The target was an asymmetrical bis(5'-nucleosyl)-tetraphosphatase from Parachlamydiales, or possibly one domain of it.

Target sequence: MKLETSFGVIPLRKHSGVWEVLLVQHLGGNHWGFPKGKAEDMETSRETASRELLEETGLTIKRYLTDAEIKEHYDFIKGGEEIKKSVTYFIAEVQGKAVFQKEELFNLKWVPLFEAEAHLTFPEARNVCLQAISLFDSFDLTVN

Starting binder, a helical minibinder of 93 residues: SSESRLERIQERFERIVEEILELIEEIFGLEGAEARRRAKQLLEEVDDESDYLFRRLNALSDDGDSEEIAELDEVIDETFGELEEILEDIIAQ

In silico complex, binder last:
Amino acid sequence: MKLETSFGVIPLRKHSGVWEVLLVQHLGGNHWGFPKGKAEDMETSRETASRELLEETGLTIKRYLTDAEIKEHYDFIKGGEEIKKSVTYFIAEVQGKAVFQKEELFNLKWVPLFEAEAHLTFPEARNVCLQAISLFDSFDLTVN
Amino acid sequence: SSESRLERIQERFERIVEEILELIEEIFGLEGAEARRRAKQLLEEVDDESDYLFRRLNALSDDGDSEEIAELDEVIDETFGELEEILEDIIAQ
């Protein structure tokens, strides 16, 4: 049994009066999710999430919209060994222009937050999306 | 059917391995920090794709021929393990 831990961002923007979330298409296509990855060196969880957002999308964090964290868990058997995955997501308004990598590596799309669930493949990612929606009324929209 | 779903997983696996090998070849044309950066990025995508394929394969565990599922599991695990080792060696440089 192996436990693997990653950190990511649910990246939001307000565009033309609508809150949208950025989804990342992984290698091979047909698999959409949120930007995430494993910690490097002595990074904190937020430093990891911020770095992965920048590396995968070119975006930076404008402000975190809530102190709430959303956790995703899933497991599978690989080569006879059970792998347990845990991902912690931070909800943030992001800034910059999303820079899409070569199509064979990444693709990116902005979708309305309240329509995003249908774009996600796995039930666990859909549940992350629904939790983010349930926190919408608590988002900290004050300018700092 | 389960046979059709297993075939689609195998076809995706074969296609993805070809894509990863092409990207590794590109990385071999790079030097120093850029090669390491690209290898780190690709290793993260390989890990994500490995997760995706095993999650799909595991969803078939109650279906038909478990021997074919176990054989594909072994091939995927061995193949991605070799690809990961190549990338890890580049990162360690």

The site on the target included a loop running from His26 to His31, an acidic patch around Glu52, Glu55 and Glu56, and an aromatic surface formed by Tyr74, Phe76 and Phe122. Every structure and outcome described here came from computation, and none was measured. Each round edited the parent sequence, meaning the best binder so far, and only improvements were carried forward.

The first edit, Leu23Phe, enlarged a residue of the binder's first helix that rested against target Leu105. Its predicted effect was that binding became neither stronger nor weaker. The ring lay against target Leu27 and Glu103 instead, apparently an even trade.

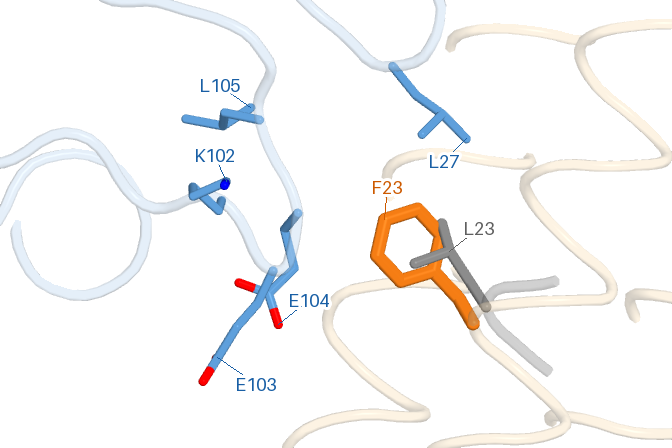
Leu23Phe, with the old side chain gray, the new one orange and target residues, including Leu27, Glu103 and Leu105, blue. In every panel, a dashed line is a polar contact in that particular model; the text counts only contacts that most of the models share.

Phe54Leu removed a second-helix ring that lay on target Phe76 and Lys78. This variant was predicted to bind far less tightly than the parent sequence. Leucine reached the same partners, but binder Asp47 lost its salt bridge to target Lys85, and binder Asp51 its hydrogen bond to target Tyr74. The broad ring may have helped seat this whole stretch of helix.

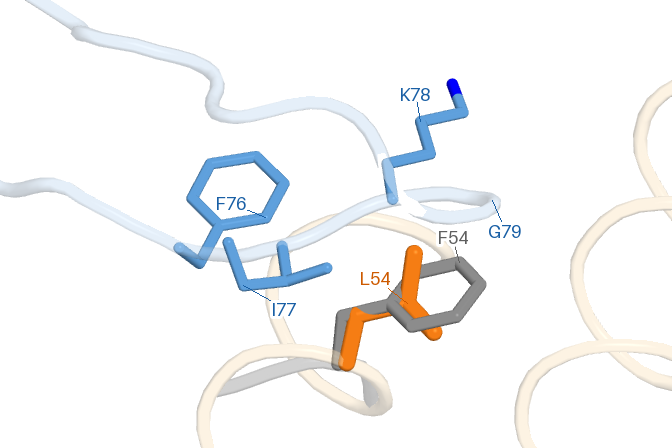
Phe54Leu beside target Phe76 and Lys78.

Arg12Asp reversed the charge of a first-helix residue hydrogen-bonded to the backbone of target Leu27, Gly28 and Gly29. Modelled engagement of the target persisted essentially unchanged. Aspartate only grazed target Asn30, but a new hydrogen bond from binder Glu19 to target Gly28 may have compensated.

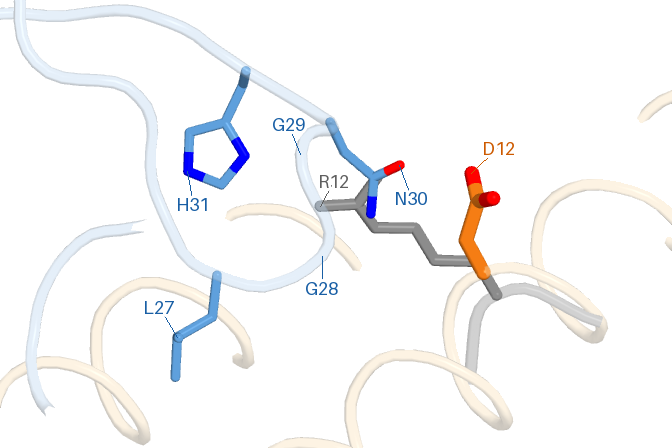
Arg12Asp beside the target loop from Leu27 to His31.

Glu45Arg replaced a second-helix acid that hydrogen-bonded to target His26 and the backbone of Leu27. Carrying it, the binder formed a weaker predicted interaction than the parent sequence. Arginine lay across target Leu27, Leu105 and Phe106 and bonded to the Leu105 backbone, while binder Ile16 lost contact with the target loop. Its bulk or charge perhaps disturbed the neighboring packing.

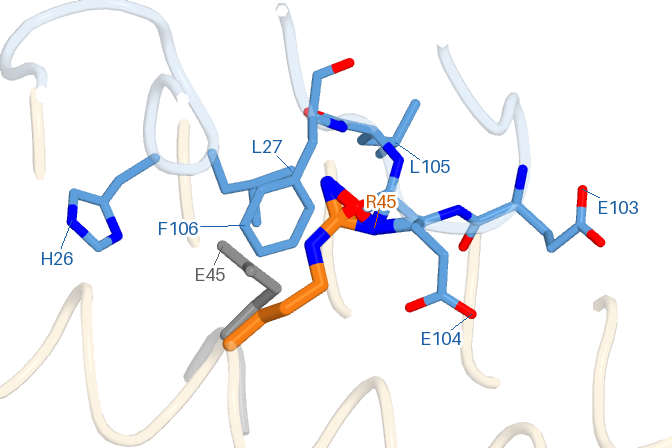
Glu45Arg among target His26, Leu27, Leu105 and Phe106.

Glu19Leu altered a first-helix residue that only brushed target Leu27, Gly28 and Glu104. The expected effect on binding was negligible. Leucine settled against target Leu27, a gain possibly offset by binder Ile16 losing contact with target Gly28.

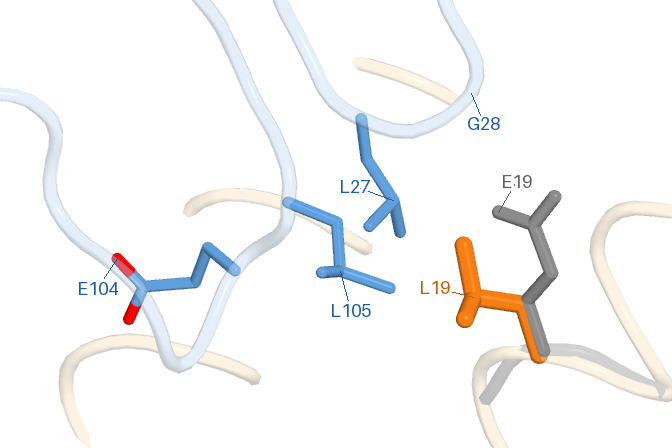
Glu19Leu near target Leu27, Gly28 and Glu104.

Glu44Lys reversed a second-helix charge lying close to target Glu40, Glu52, Glu55 and Glu56. The variant was predicted to bind more tightly and became the parent sequence. Lysine formed salt bridges with target Glu52 and Glu55. Turning repulsion into attraction probably outweighed its proximity to the target's positive Arg51.

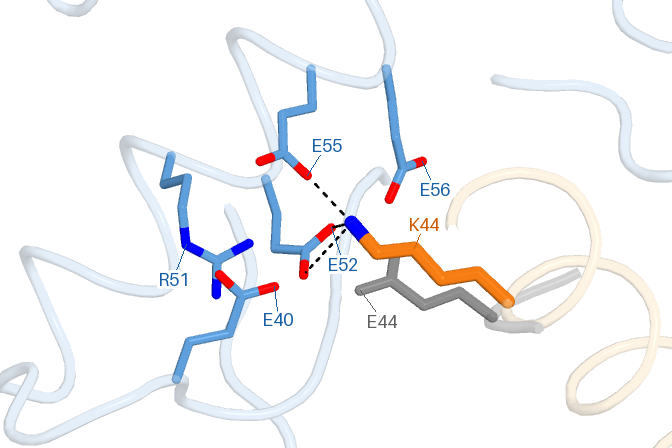
Glu44Lys facing target Arg51, Glu52, Glu55 and Glu56.

Arg55Trp replaced a second-helix arginine that lay across target Tyr74, Phe76 and Phe122 and paired with Glu124. Computed engagement of the target waned. Tryptophan touched target Phe122 and Pro123 but left Tyr74 and Phe76, suggesting that its rigid double ring fitted this surface poorly.

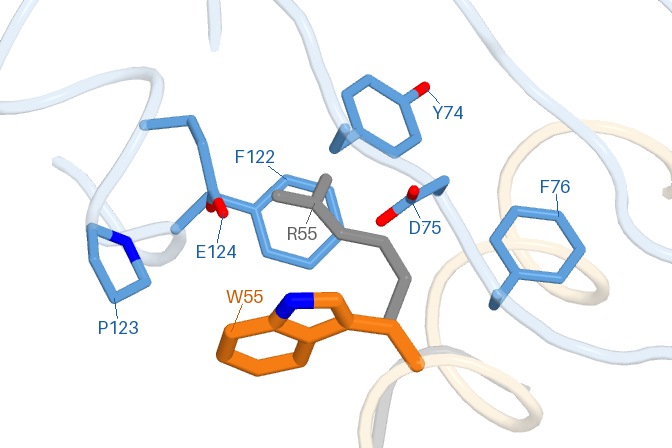
Arg55Trp with target Tyr74, Phe76, Phe122 and Pro123.

Lys44Gln neutralized the binder lysine paired with target Glu52 and Glu55. With glutamine there, the modelled interaction was weaker than that of the parent sequence. Both salt bridges vanished, and the side chain merely skimmed target Lys36, Gly37 and Lys38. This implied that the positive charge itself helped, beyond the removal of an acid.

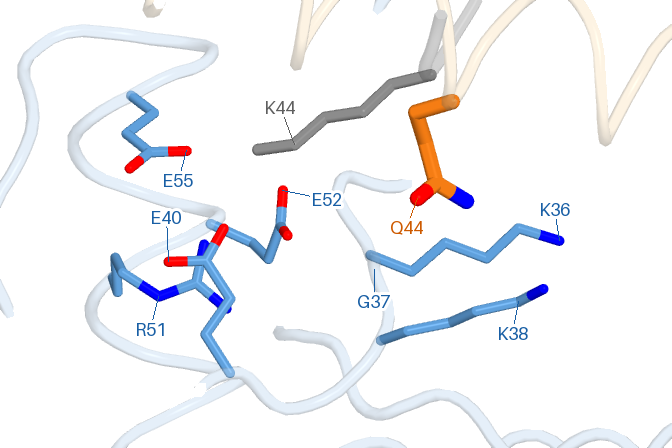
Lys44Gln near target Lys36, Glu52 and Glu55.

Arg55Phe put a single ring in place of the arginine spanning the target's aromatic surface and Glu124. The expected result was binding of about the same strength. Phenylalanine kept contact with target Tyr74 and Phe76, so the salt bridge seemed dispensable when a suitably sized ring supplied the packing.

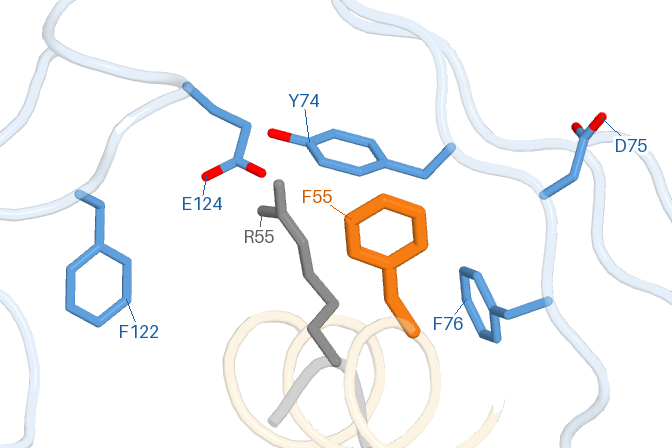
Arg55Phe with target Tyr74, Phe76 and Glu124.

Asp51Tyr + Asn58Trp changed two second-helix residues touching target Phe76. The aspartate also paired with target Lys85, and the asparagine hydrogen-bonded to the backbone of target Ile77. This variant was expected to bind far less tightly than the parent sequence. Both rings reached target Phe76, but both polar links disappeared and the binder shifted on the target. Crowding or the lost links could have been responsible, and neither edit could be blamed alone.

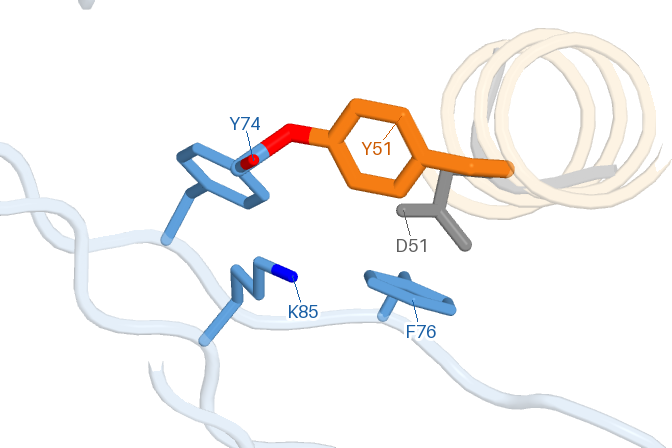
Asp51Tyr beside target Tyr74, Phe76 and Lys85.

Asn58Thr shortened that same asparagine beside target Phe76 and Ile77. Predicted engagement intensified, and the edit joined Glu44Lys in the parent sequence. Threonine preserved the backbone hydrogen bond and the Phe76 contact, while binder Phe54 reached target Ile77 and third-helix Asp73 met target Lys78 and Gly79. A compact polar residue may have let the surfaces sit closer.

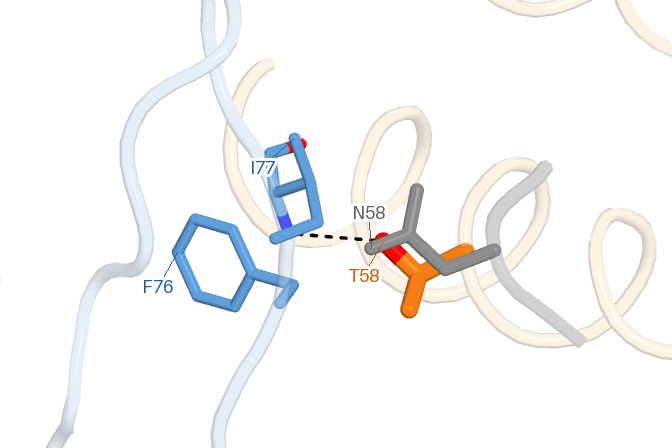
Asn58Thr beside target Phe76 and Ile77.

Arg38Lys exchanged basic residues at a second-helix position that scarcely reached target Glu103 and Glu104. The computed interaction roughly matched that of the parent sequence. Lysine sat near the like-charged target Lys102 and seemed to find nothing useful to hold.

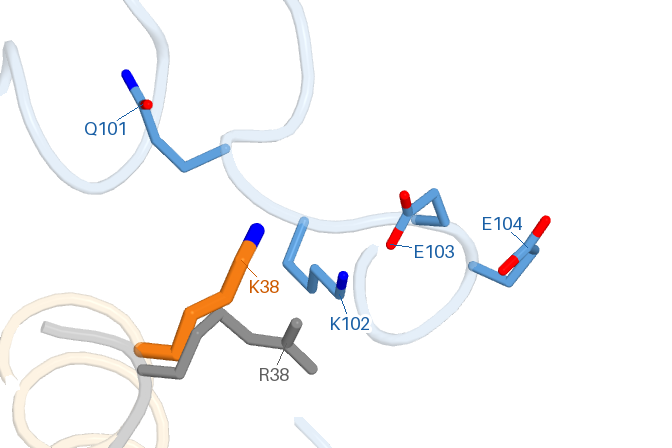
Arg38Lys near target Lys102, Glu103 and Glu104.

Arg38Asn + Arg55Trp replaced both that peripheral arginine and the one covering the target's aromatic surface. Together, the edits were predicted to weaken binding. Asparagine bonded to the backbone of target Glu103 and Leu105, while tryptophan touched target Tyr74 and Phe76 but lost Phe122 and Glu124. Given its earlier result alone, tryptophan was the more plausible cause.

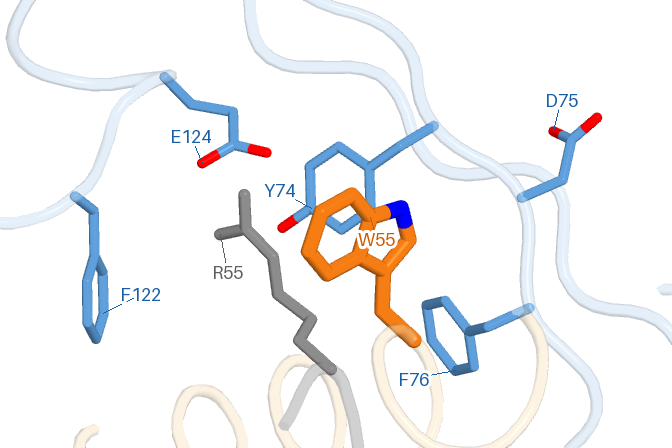
Arg55Trp among target Tyr74, Phe76, Phe122 and Glu124.

Glu45Ala + Asp51Glu trimmed the acid bonded to target His26 and Leu27 and lengthened the one paired with target Lys85. The variant was predicted to bind more tightly, and both edits entered the parent sequence. Alanine still touched target Leu27, while the new glutamate kept the salt bridge and added packing and a hydrogen bond with target Tyr74. Elsewhere, binder Asp77 paired with target Lys78. The extra reach at position 51 may have helped, but neither edit was tried alone.

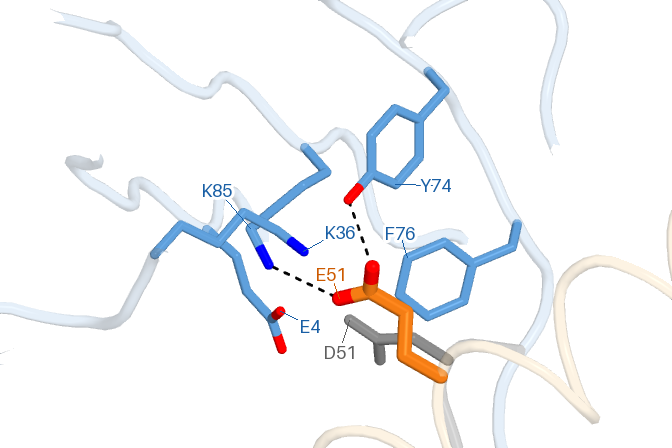
Asp51Glu with target Tyr74, Phe76 and Lys85.

Phe54Ala + Arg55Gln shrank the ring lying on target Phe76, Ile77 and Lys78 and the adjacent arginine paired with target Glu124. Modelled engagement declined. Alanine no longer reached Ile77, and glutamine kept the aromatic contacts without the salt bridge. Reduced coverage was a plausible cause, though the two contributions could not be separated.

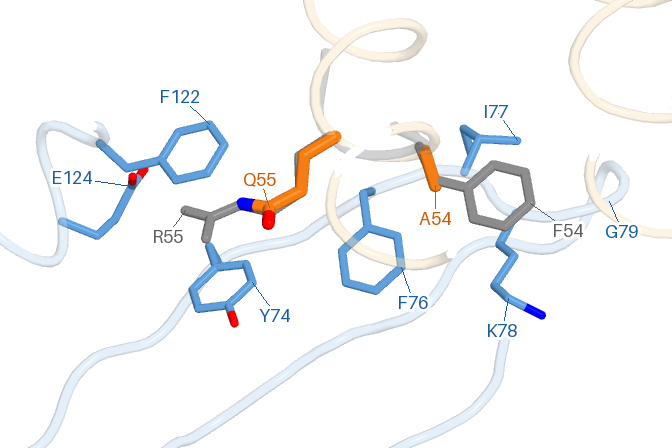
Phe54Ala + Arg55Gln facing target Phe76, Ile77, Lys78 and Glu124.

Arg55Pro again removed the arginine covering target Tyr74, Phe76 and Phe122. Carrying proline, the binder formed a weaker predicted interaction than the parent sequence. Only Tyr74 and Phe76 remained as partners. Those had sufficed for phenylalanine, so proline's small size or its tendency to distort helices probably mattered.

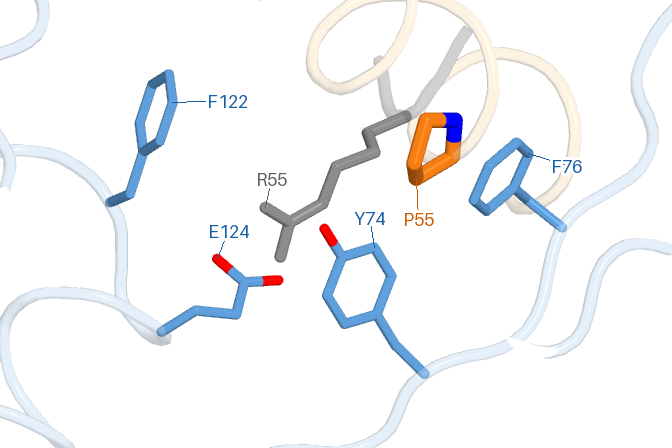
Arg55Pro beside target Tyr74, Phe76 and Phe122.

Gln41Glu + Asp48Glu changed two second-helix residues, the first grazing target Leu105 and the second hydrogen-bonded to target His26. Binding was expected to be neither stronger nor weaker. Binder Glu48 traded that bond for a salt bridge with target Lys36, while binder Glu41 sat near the target's acidic Glu103. Gains and losses may have cancelled.

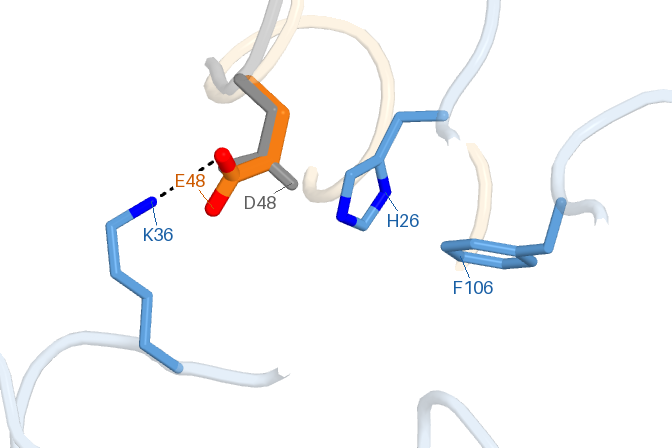
Asp48Glu with target His26, Lys36 and Phe106.

Arg12Gly deleted the side chain bonded to the backbone of target Gly28 and Gly29. This variant was predicted to bind about as tightly as the parent sequence. Glycine made no lasting contact, suggesting, as the aspartate round had, that these hydrogen bonds contributed little.

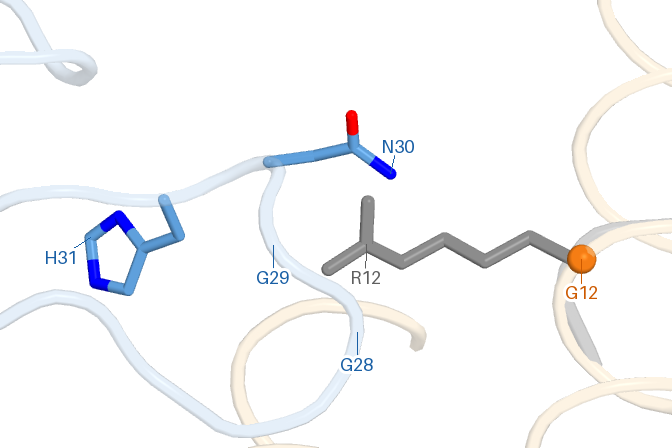
Arg12Gly beside target Gly28, Gly29 and Asn30.

Arg38Lys recurred in the updated parent sequence, where the arginine only brushed target Glu104. Computed engagement stayed much the same. Lysine found no stable partner, as might be expected at the edge of an interface.

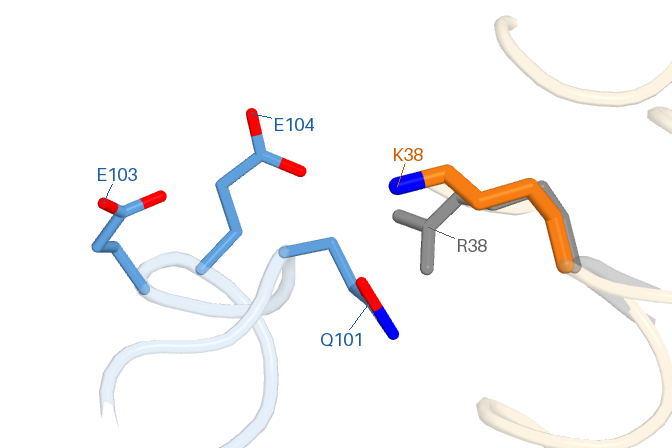
Arg38Lys near target Gln101, Glu103 and Glu104.

The best design overall carried Glu44Lys + Glu45Ala + Asp51Glu + Asn58Thr. It was predicted to bind far better than the starting binder, and its interface was modelled with confidence.

Final sequence: SSESRLERIQERFERIVEEILELIEEIFGLEGAEARRRAKQLLKAVDDESEYLFRRLTALSDDGDSEEIAELDEVIDETFGELEEILEDIIAQ

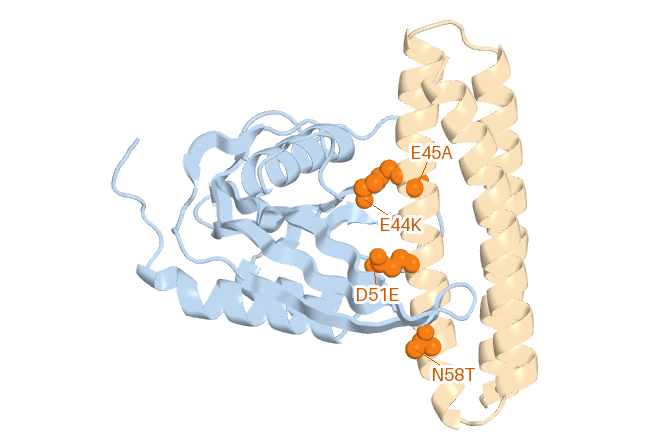
The final complex, with the target pale blue, the binder pale orange and side chains that differ from the start as orange spheres.

The predictions favored a binder that gripped this target mainly through its second helix. They favored a positive charge at binder position 44, facing the acidic patch, where lysine finally paired with target Glu56. Around the target's aromatic surface, they preferred phenylalanine at binder position 54, arginine or phenylalanine at 55, and a compact hydrogen-bonding threonine at 58. A small alanine at 45 and a glutamate at 51, reaching target Tyr74 and Lys85, were favored as a pair. Binder positions 12, 19, 23 and 38 tolerated the single edits tried. The predictions argued against an acid or neutral amide at 44, arginine at 45, smaller residues at 54, tryptophan or proline at 55, and bulky rings at 51 and 58 together.